# Reading the interface of an EthD minibinder, one mutation at a time

The target is the bacterial ethyl tert-butyl ether degradation protein EthD: MIVRQALFEGTIRPGREQAFRGYVEEKLVPLWRAFPGVREVRVLHAVDRDEGAPAFAMILSTTYDDREALARALASPVRYESRELTKGLLEMFEGHIHHHVFDLDARSTA

The starting minibinder has 71 residues: GERRYTKAQLDAINDAKFAEAKKKMAGMDRGAKEEFAVEFVVGISMEYGDDFVSQSHFDSMLDRAIDYLIK

Folding the sequences together gives this model.
Amino acid sequence: MIVRQALFEGTIRPGREQAFRGYVEEKLVPLWRAFPGVREVRVLHAVDRDEGAPAFAMILSTTYDDREALARALASPVRYESRELTKGLLEMFEGHIHHHVFDLDARSTA
Amino acid sequence: GERRYTKAQLDAINDAKFAEAKKKMAGMDRGAKEEFAVEFVVGISMEYGDDFVSQSHFDSMLDRAIDYLIK
């Protein structure tokens, strides 16, 4: 299986933490769950990190059967809608979004 | 996979494919264009996926294809 992660490296603007999380939950999660072929959507909100480690405010993790399913999801209209709405999220955030793709070992899942 | 092309070479190959796809889409309605464009970019992804230099390069290709073919 294939996992694509969007890593929000940076910090949420002071005082905007609840608004950021609410925007993600109410505006973005419904779109991400609607990606064609997506098997799983996980949203990870930061709670702590090691001293000196990079800050990741949020990680979006989406899971697909294979690279073709991932490509189809990324080309979909709903994915482009989610990118437009992400611009509103970024008004509350200082940093960069990185994208990584992983091969998921099925024997490692619970 | 091993990359077969430089970034610039792959961009040129894909731009030529975008132009051909746009000709094939002539006369399609909006819904048919969207369906064709999805299958078209999936095809590029499967043929050239290992040749992109980064996820940012790949995502940029997707954005350019949708803007060119649909908009």

The binder's helix 2 lies against Glu68, Ala71, Arg72 and Ala75 of the target. Helix 3 meets the target's Leu74 and Tyr80, its strand residues His99 and Val101, and a basic cluster of Arg4, Arg79 and Arg83.

All structures and changes in binding described here are computed, not measured. Each mutant is made from, and compared with, the template, meaning the best design so far.

## Helix 3 and the basic cluster

The first mutant has glutamate in place of the binder's Asp63, which forms salt bridges with target Arg79 and Arg83. When introduced into this binder, it is predicted to impair binding, so the template stays. The glutamate cannot be placed reliably. Since the charge is unchanged, its extra length may be the problem.

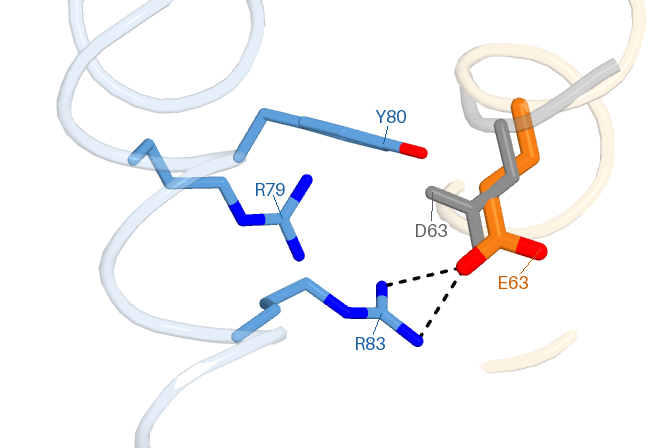
Binder Asp63 (old side chain, gray) and glutamate (new, orange), with target Arg79, Tyr80 and Arg83 (blue). In every panel, a dashed line is a polar contact in that particular model; the text follows the consensus of the predictions, so the two can differ.

Next comes tyrosine in place of Phe58, which rests on target Leu74. Against the template, this is predicted to make a far better binder, and it becomes the new template. Tyr58 only grazes target Arg4, Ala71 and Leu74, so contacts do not explain the gain. A hydroxyl may suit this partly polar spot.

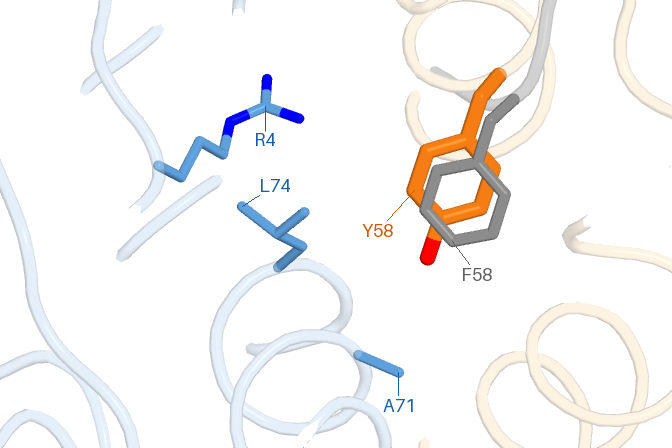
Tyrosine in place of Phe58, with target Arg4, Ala71 and Leu74.

Tryptophan in place of Asp63 exchanges the partner of target Arg79 and Arg83 for a large ring. This is expected to leave the binder holding less tightly, and aspartate stays. The ring lies against target Tyr80 and Arg83, but the binder's Gln55 and Asp59 lose their polar bonds to target Arg4. Packing apparently cannot repay the disturbed network.

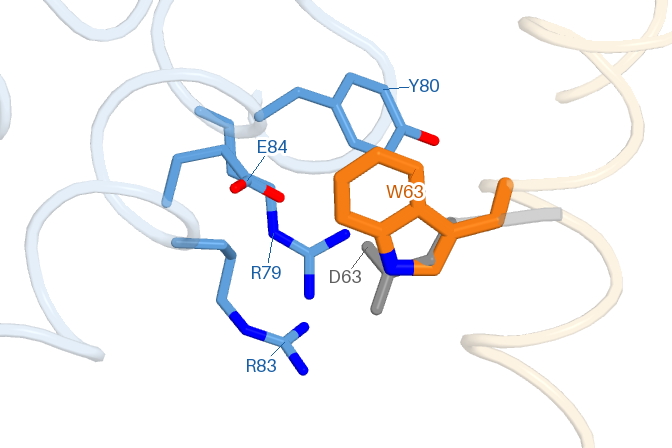
Tryptophan in place of Asp63, with target Arg79, Tyr80, Arg83 and Glu84.

A turn further along, tyrosine goes in place of Ile66, which contacts target Tyr80. In this binder, it greatly improves predicted binding and joins Tyr58 in the template. Tyr66 keeps the same partner, and the binder's Glu34 now reaches target Pro77. One aromatic ring plausibly offers another a broader surface than isoleucine does.

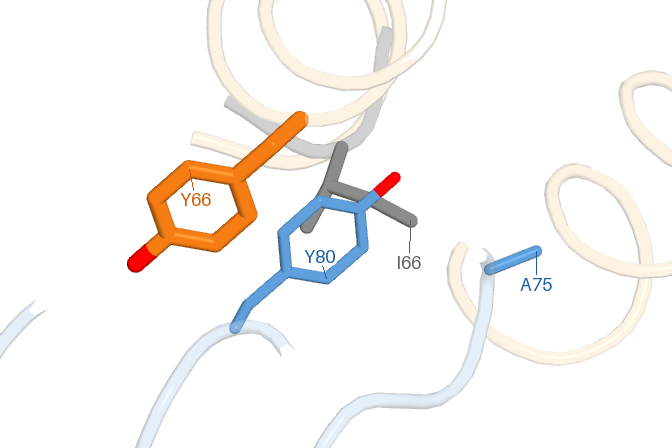
Tyrosine in place of Ile66, with target Ala75 and Tyr80.

Valine in place of Leu62 shortens a residue that touches target Leu74 and Arg79 and hydrogen-bonds through its backbone to target Tyr80. Predicted binding is about equal to that of the template, which stays. Valine merely brushes target Leu74, Ala75 and Arg79, but new contacts made by its neighbours may compensate.

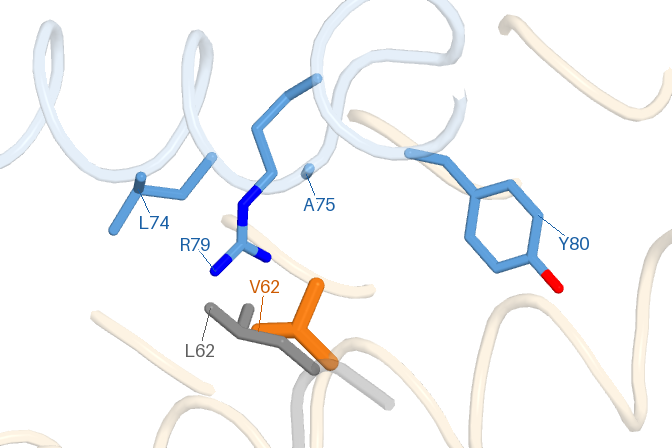
Valine in place of Leu62, with target Leu74, Ala75, Arg79 and Tyr80.

Glutamine in place of Asp59 alters a residue with a salt bridge to target Arg4 and a hydrogen bond to target His99. The mutant is predicted to bind less tightly and is set aside. Glutamine hydrogen-bonds to both partners, which suggests that the negative charge itself matters.

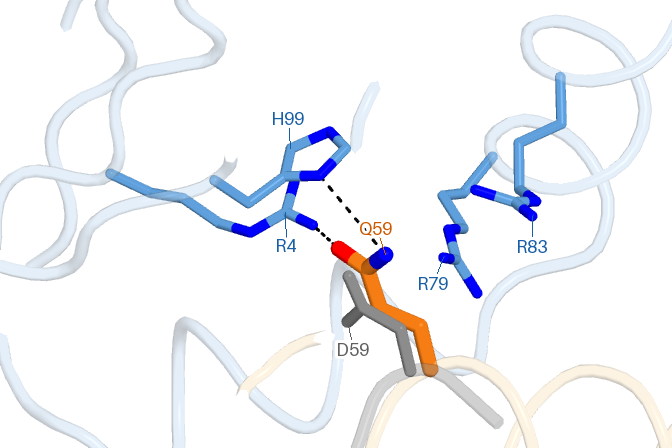
Glutamine in place of Asp59, with target Arg4, Arg79, Arg83 and His99.

## Across the two contact helices

On helix 2, alanine goes in place of Val42, which sits against target Glu68, Ala71 and Arg72. Once introduced, it is expected to impair binding, so valine remains. Alanine no longer reaches Glu68 and probably fills the space less well.

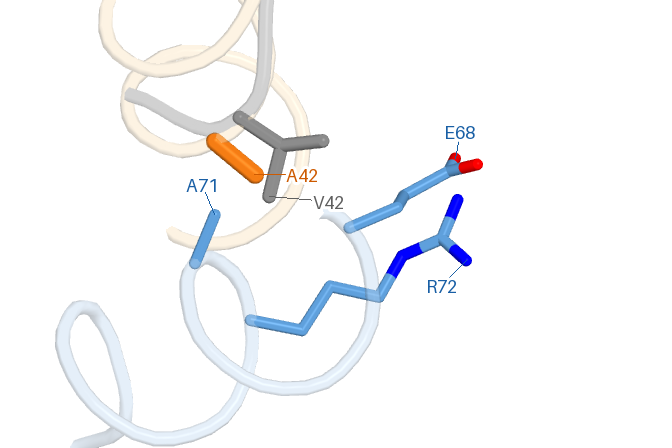
Alanine in place of Val42, with target Glu68, Ala71 and Arg72.

On helix 3, histidine goes in place of Asp63, which in this template pairs with target Arg83. The prediction is a far poorer binder, and the template is unchanged. Histidine hydrogen-bonds to Arg83, while the binder's Asp59 trades target Arg4 and His99 for Arg79. Together with glutamate and tryptophan, this suggests that position 63 needs both negative charge and short reach.

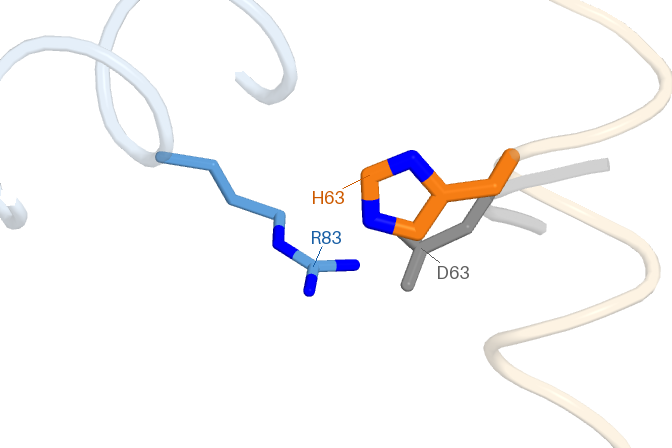
Histidine in place of Asp63, with target Arg83.

Near the end of helix 3, leucine goes in place of Ile70, which skims target Tyr80. The binder is expected to hold about as tightly, and isoleucine stays. Leucine makes no lasting target contact, so the position seems peripheral.

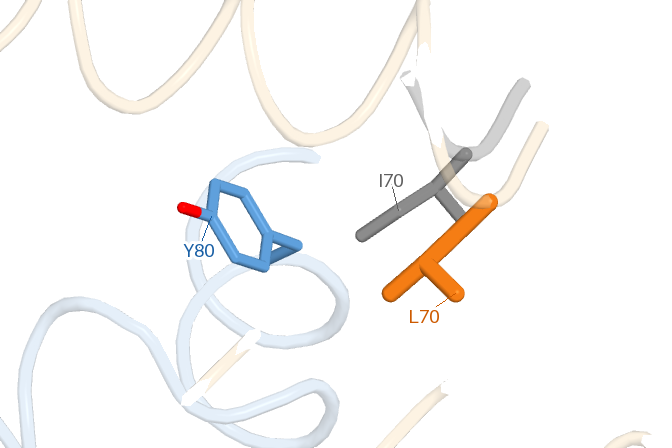
Leucine in place of Ile70, with target Tyr80.

## Helix 2 over the target's Ala71 and Ala75

Tryptophan goes in place of Ser45, which lightly touches target Ala71. Introduced here, it is predicted to impair binding severely and is dropped. The ring contacts target Arg67, Glu68 and Ala71, while the binder's Val42 loses Ala71. The gap may be too narrow for it, a reminder that added contacts can reflect crowding.

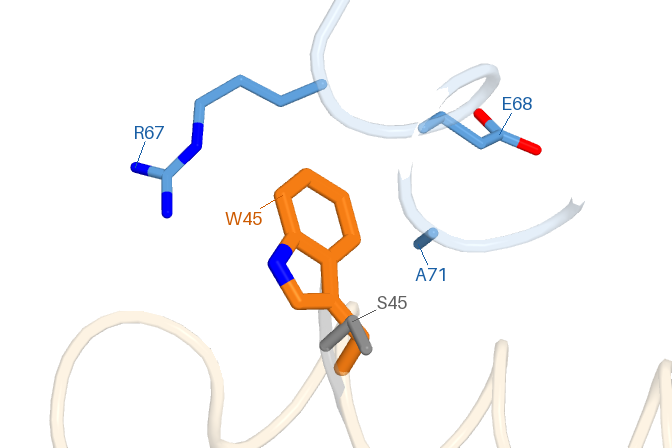
Tryptophan in place of Ser45, with target Arg67, Glu68 and Ala71.

Tyrosine in place of Val38 enlarges a side chain resting on target Ala75. Against the template, predicted binding is essentially unchanged, so valine stays. Tyrosine spreads over target Arg72, Ala75 and Ser76 and hydrogen-bonds to the Arg72 backbone. Contacts lost by the binder's Glu34 and Val42 may offset this.

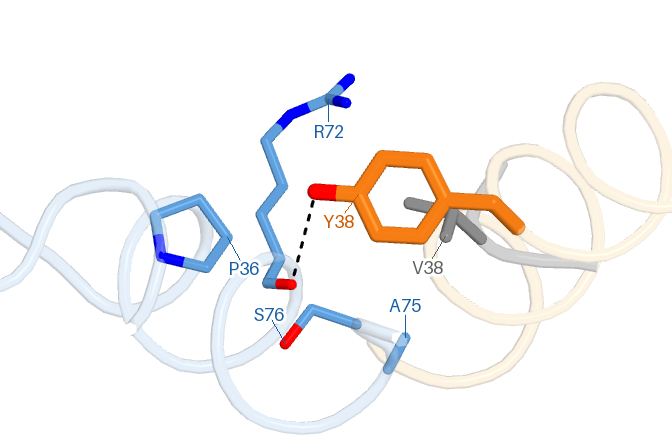
Tyrosine in place of Val38, with target Pro36, Arg72, Ala75 and Ser76.

Tyrosine in place of Val41 makes the same exchange at another contact with target Ala75. This is predicted to leave the binder holding far less tightly, and it is not kept. The ring still touches Ala75, so the contacts offer no clear explanation. There may be less room here than at position 38.

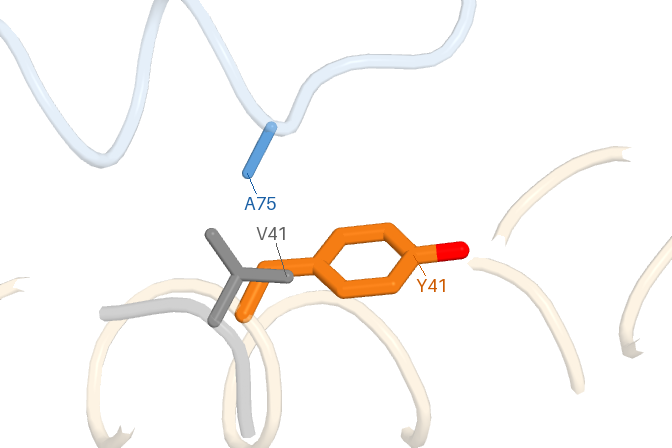
Tyrosine in place of Val41, with target Ala75.

Aspartate in place of Glu39 shortens the acid paired with target Arg72. In this binder, it has no clear effect on predicted binding, and the template stands. The salt bridge survives, perhaps because the flexible arginine accommodates either length.

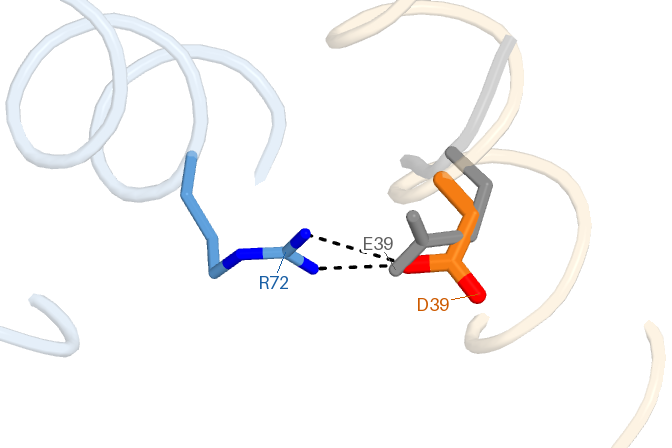
Aspartate in place of Glu39, with target Arg72.

Isoleucine in place of Ser45 revisits the light contact with target Ala71. Against the template, it is predicted to make a much poorer binder, so serine remains. Isoleucine lies against Ala71, but as with tryptophan, added bulk or loss of the hydroxyl seems costly.

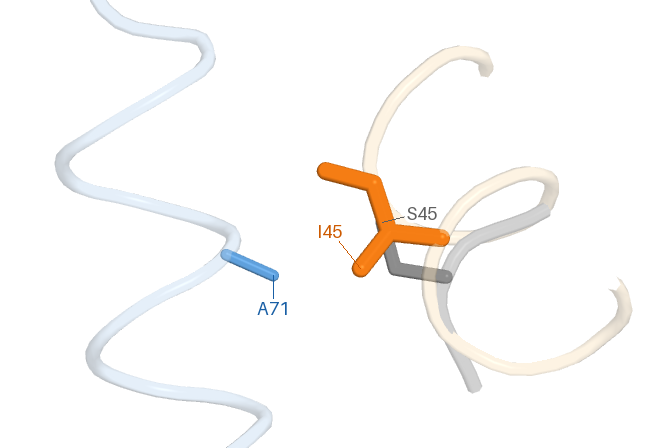
Isoleucine in place of Ser45, with target Ala71.

## The target's helical face, from Glu68 to Tyr80

On helix 3, asparagine goes in place of Tyr58, which only brushes target Ala71 and Leu74. The mutant is expected to bind far less tightly, and tyrosine stays. Asparagine finds no stable target contact, and the binder's Asp59 loses its hydrogen bond to target His99. The ring may fill space and support its neighbours more than its light contacts imply.

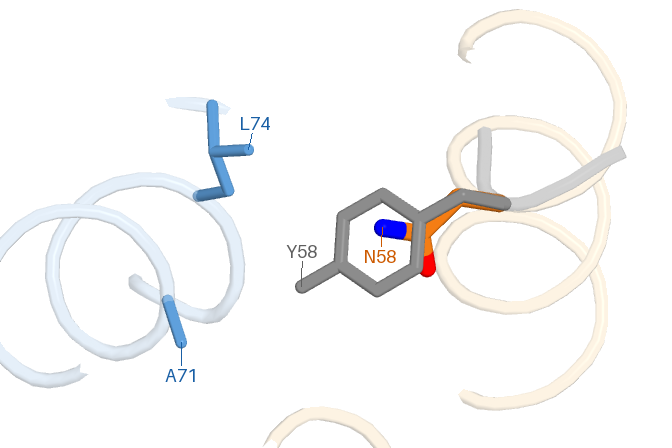
Asparagine in place of Tyr58, with target Ala71 and Leu74.

Arginine goes in place of Leu62, which lies against target Leu74 and Arg79 with its backbone bonded to target Tyr80. When introduced, it sharply impairs predicted binding and is discarded. Its modelled position is uncertain, but a long cation plausibly suits neither the nonpolar Leu74 nor the positive Arg79.

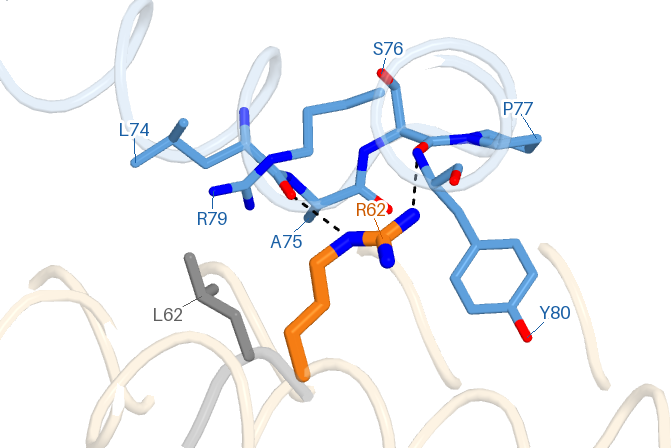
Arginine in place of Leu62, with target residues including Leu74, Arg79 and Tyr80.

On helix 2, phenylalanine goes in place of Ala37, which has no persistent target contact. The result is predicted to be a better binder than the template and replaces it. Phe37 reaches target Tyr80, likely extending the aromatic packing there. The binder's terminal Lys71 also gains a salt bridge with target Glu84, though it nears the like-charged target Lys87.

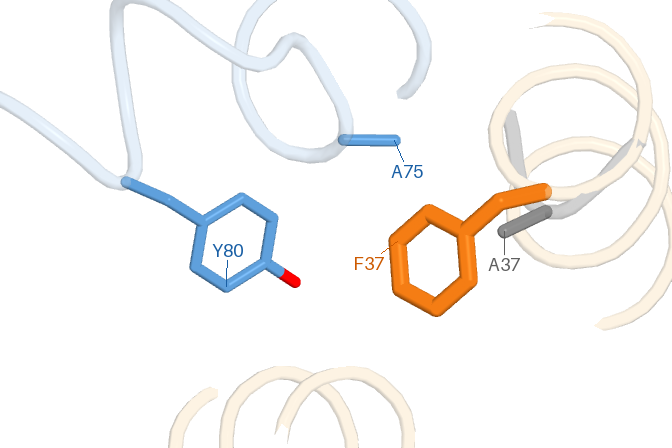
Phenylalanine in place of Ala37, with target Ala75 and Tyr80.

Also on helix 2, asparagine goes in place of Met46, which leans on target Glu68. The binder is predicted to hold about as tightly, so methionine stays. Asparagine hydrogen-bonds to Glu68, apparently an even trade for the packing.

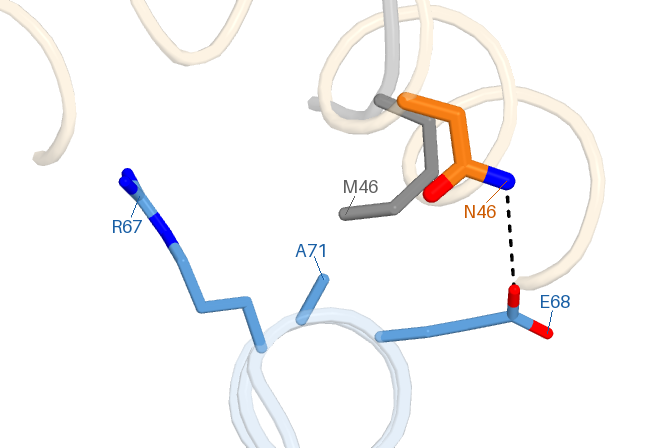
Asparagine in place of Met46, with target Arg67, Glu68 and Ala71.

## What EthD wants from a binder

The best design has tyrosine in place of both Phe58 and Ile66, and phenylalanine in place of Ala37. It is predicted to bind far better than the starting design.

Its sequence is: GERRYTKAQLDAINDAKFAEAKKKMAGMDRGAKEEFFVEFVVGISMEYGDDFVSQSHYDSMLDRAYDYLIK

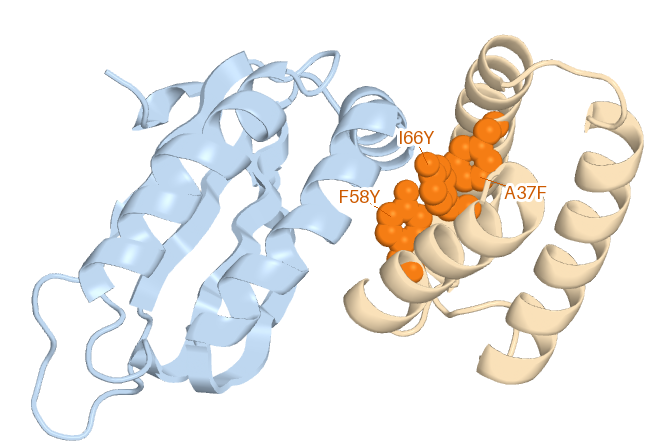
The final complex, with the target pale blue, the binder pale orange, and the binder's Phe37, Tyr58 and Tyr66 as orange spheres.

The predictions favor aromatic rings at binder positions 37 and 66, against target Tyr80, and tyrosine at 58, near target Leu74. Position 62 suits an aliphatic side chain, either leucine or valine. Facing the target's arginines, aspartate is preferred at both 59 and 63. The binder's Gln55 also contacts target Arg4, His99 and Val101, although no mutant tests it.

On helix 2, the predictions favor valine at 41 and 42 and serine at 45, over the target's alanines, with either acid at 39 for target Arg72. Binder positions 38, 46 and 70 each tolerate the one alternative tried.

The changes to avoid, on these predictions, are bulk at 41 or 45, trimming 42 to alanine, a small polar residue at 58, positive charge at 62, neutralizing 59 or 63, and lengthening the acid at 63.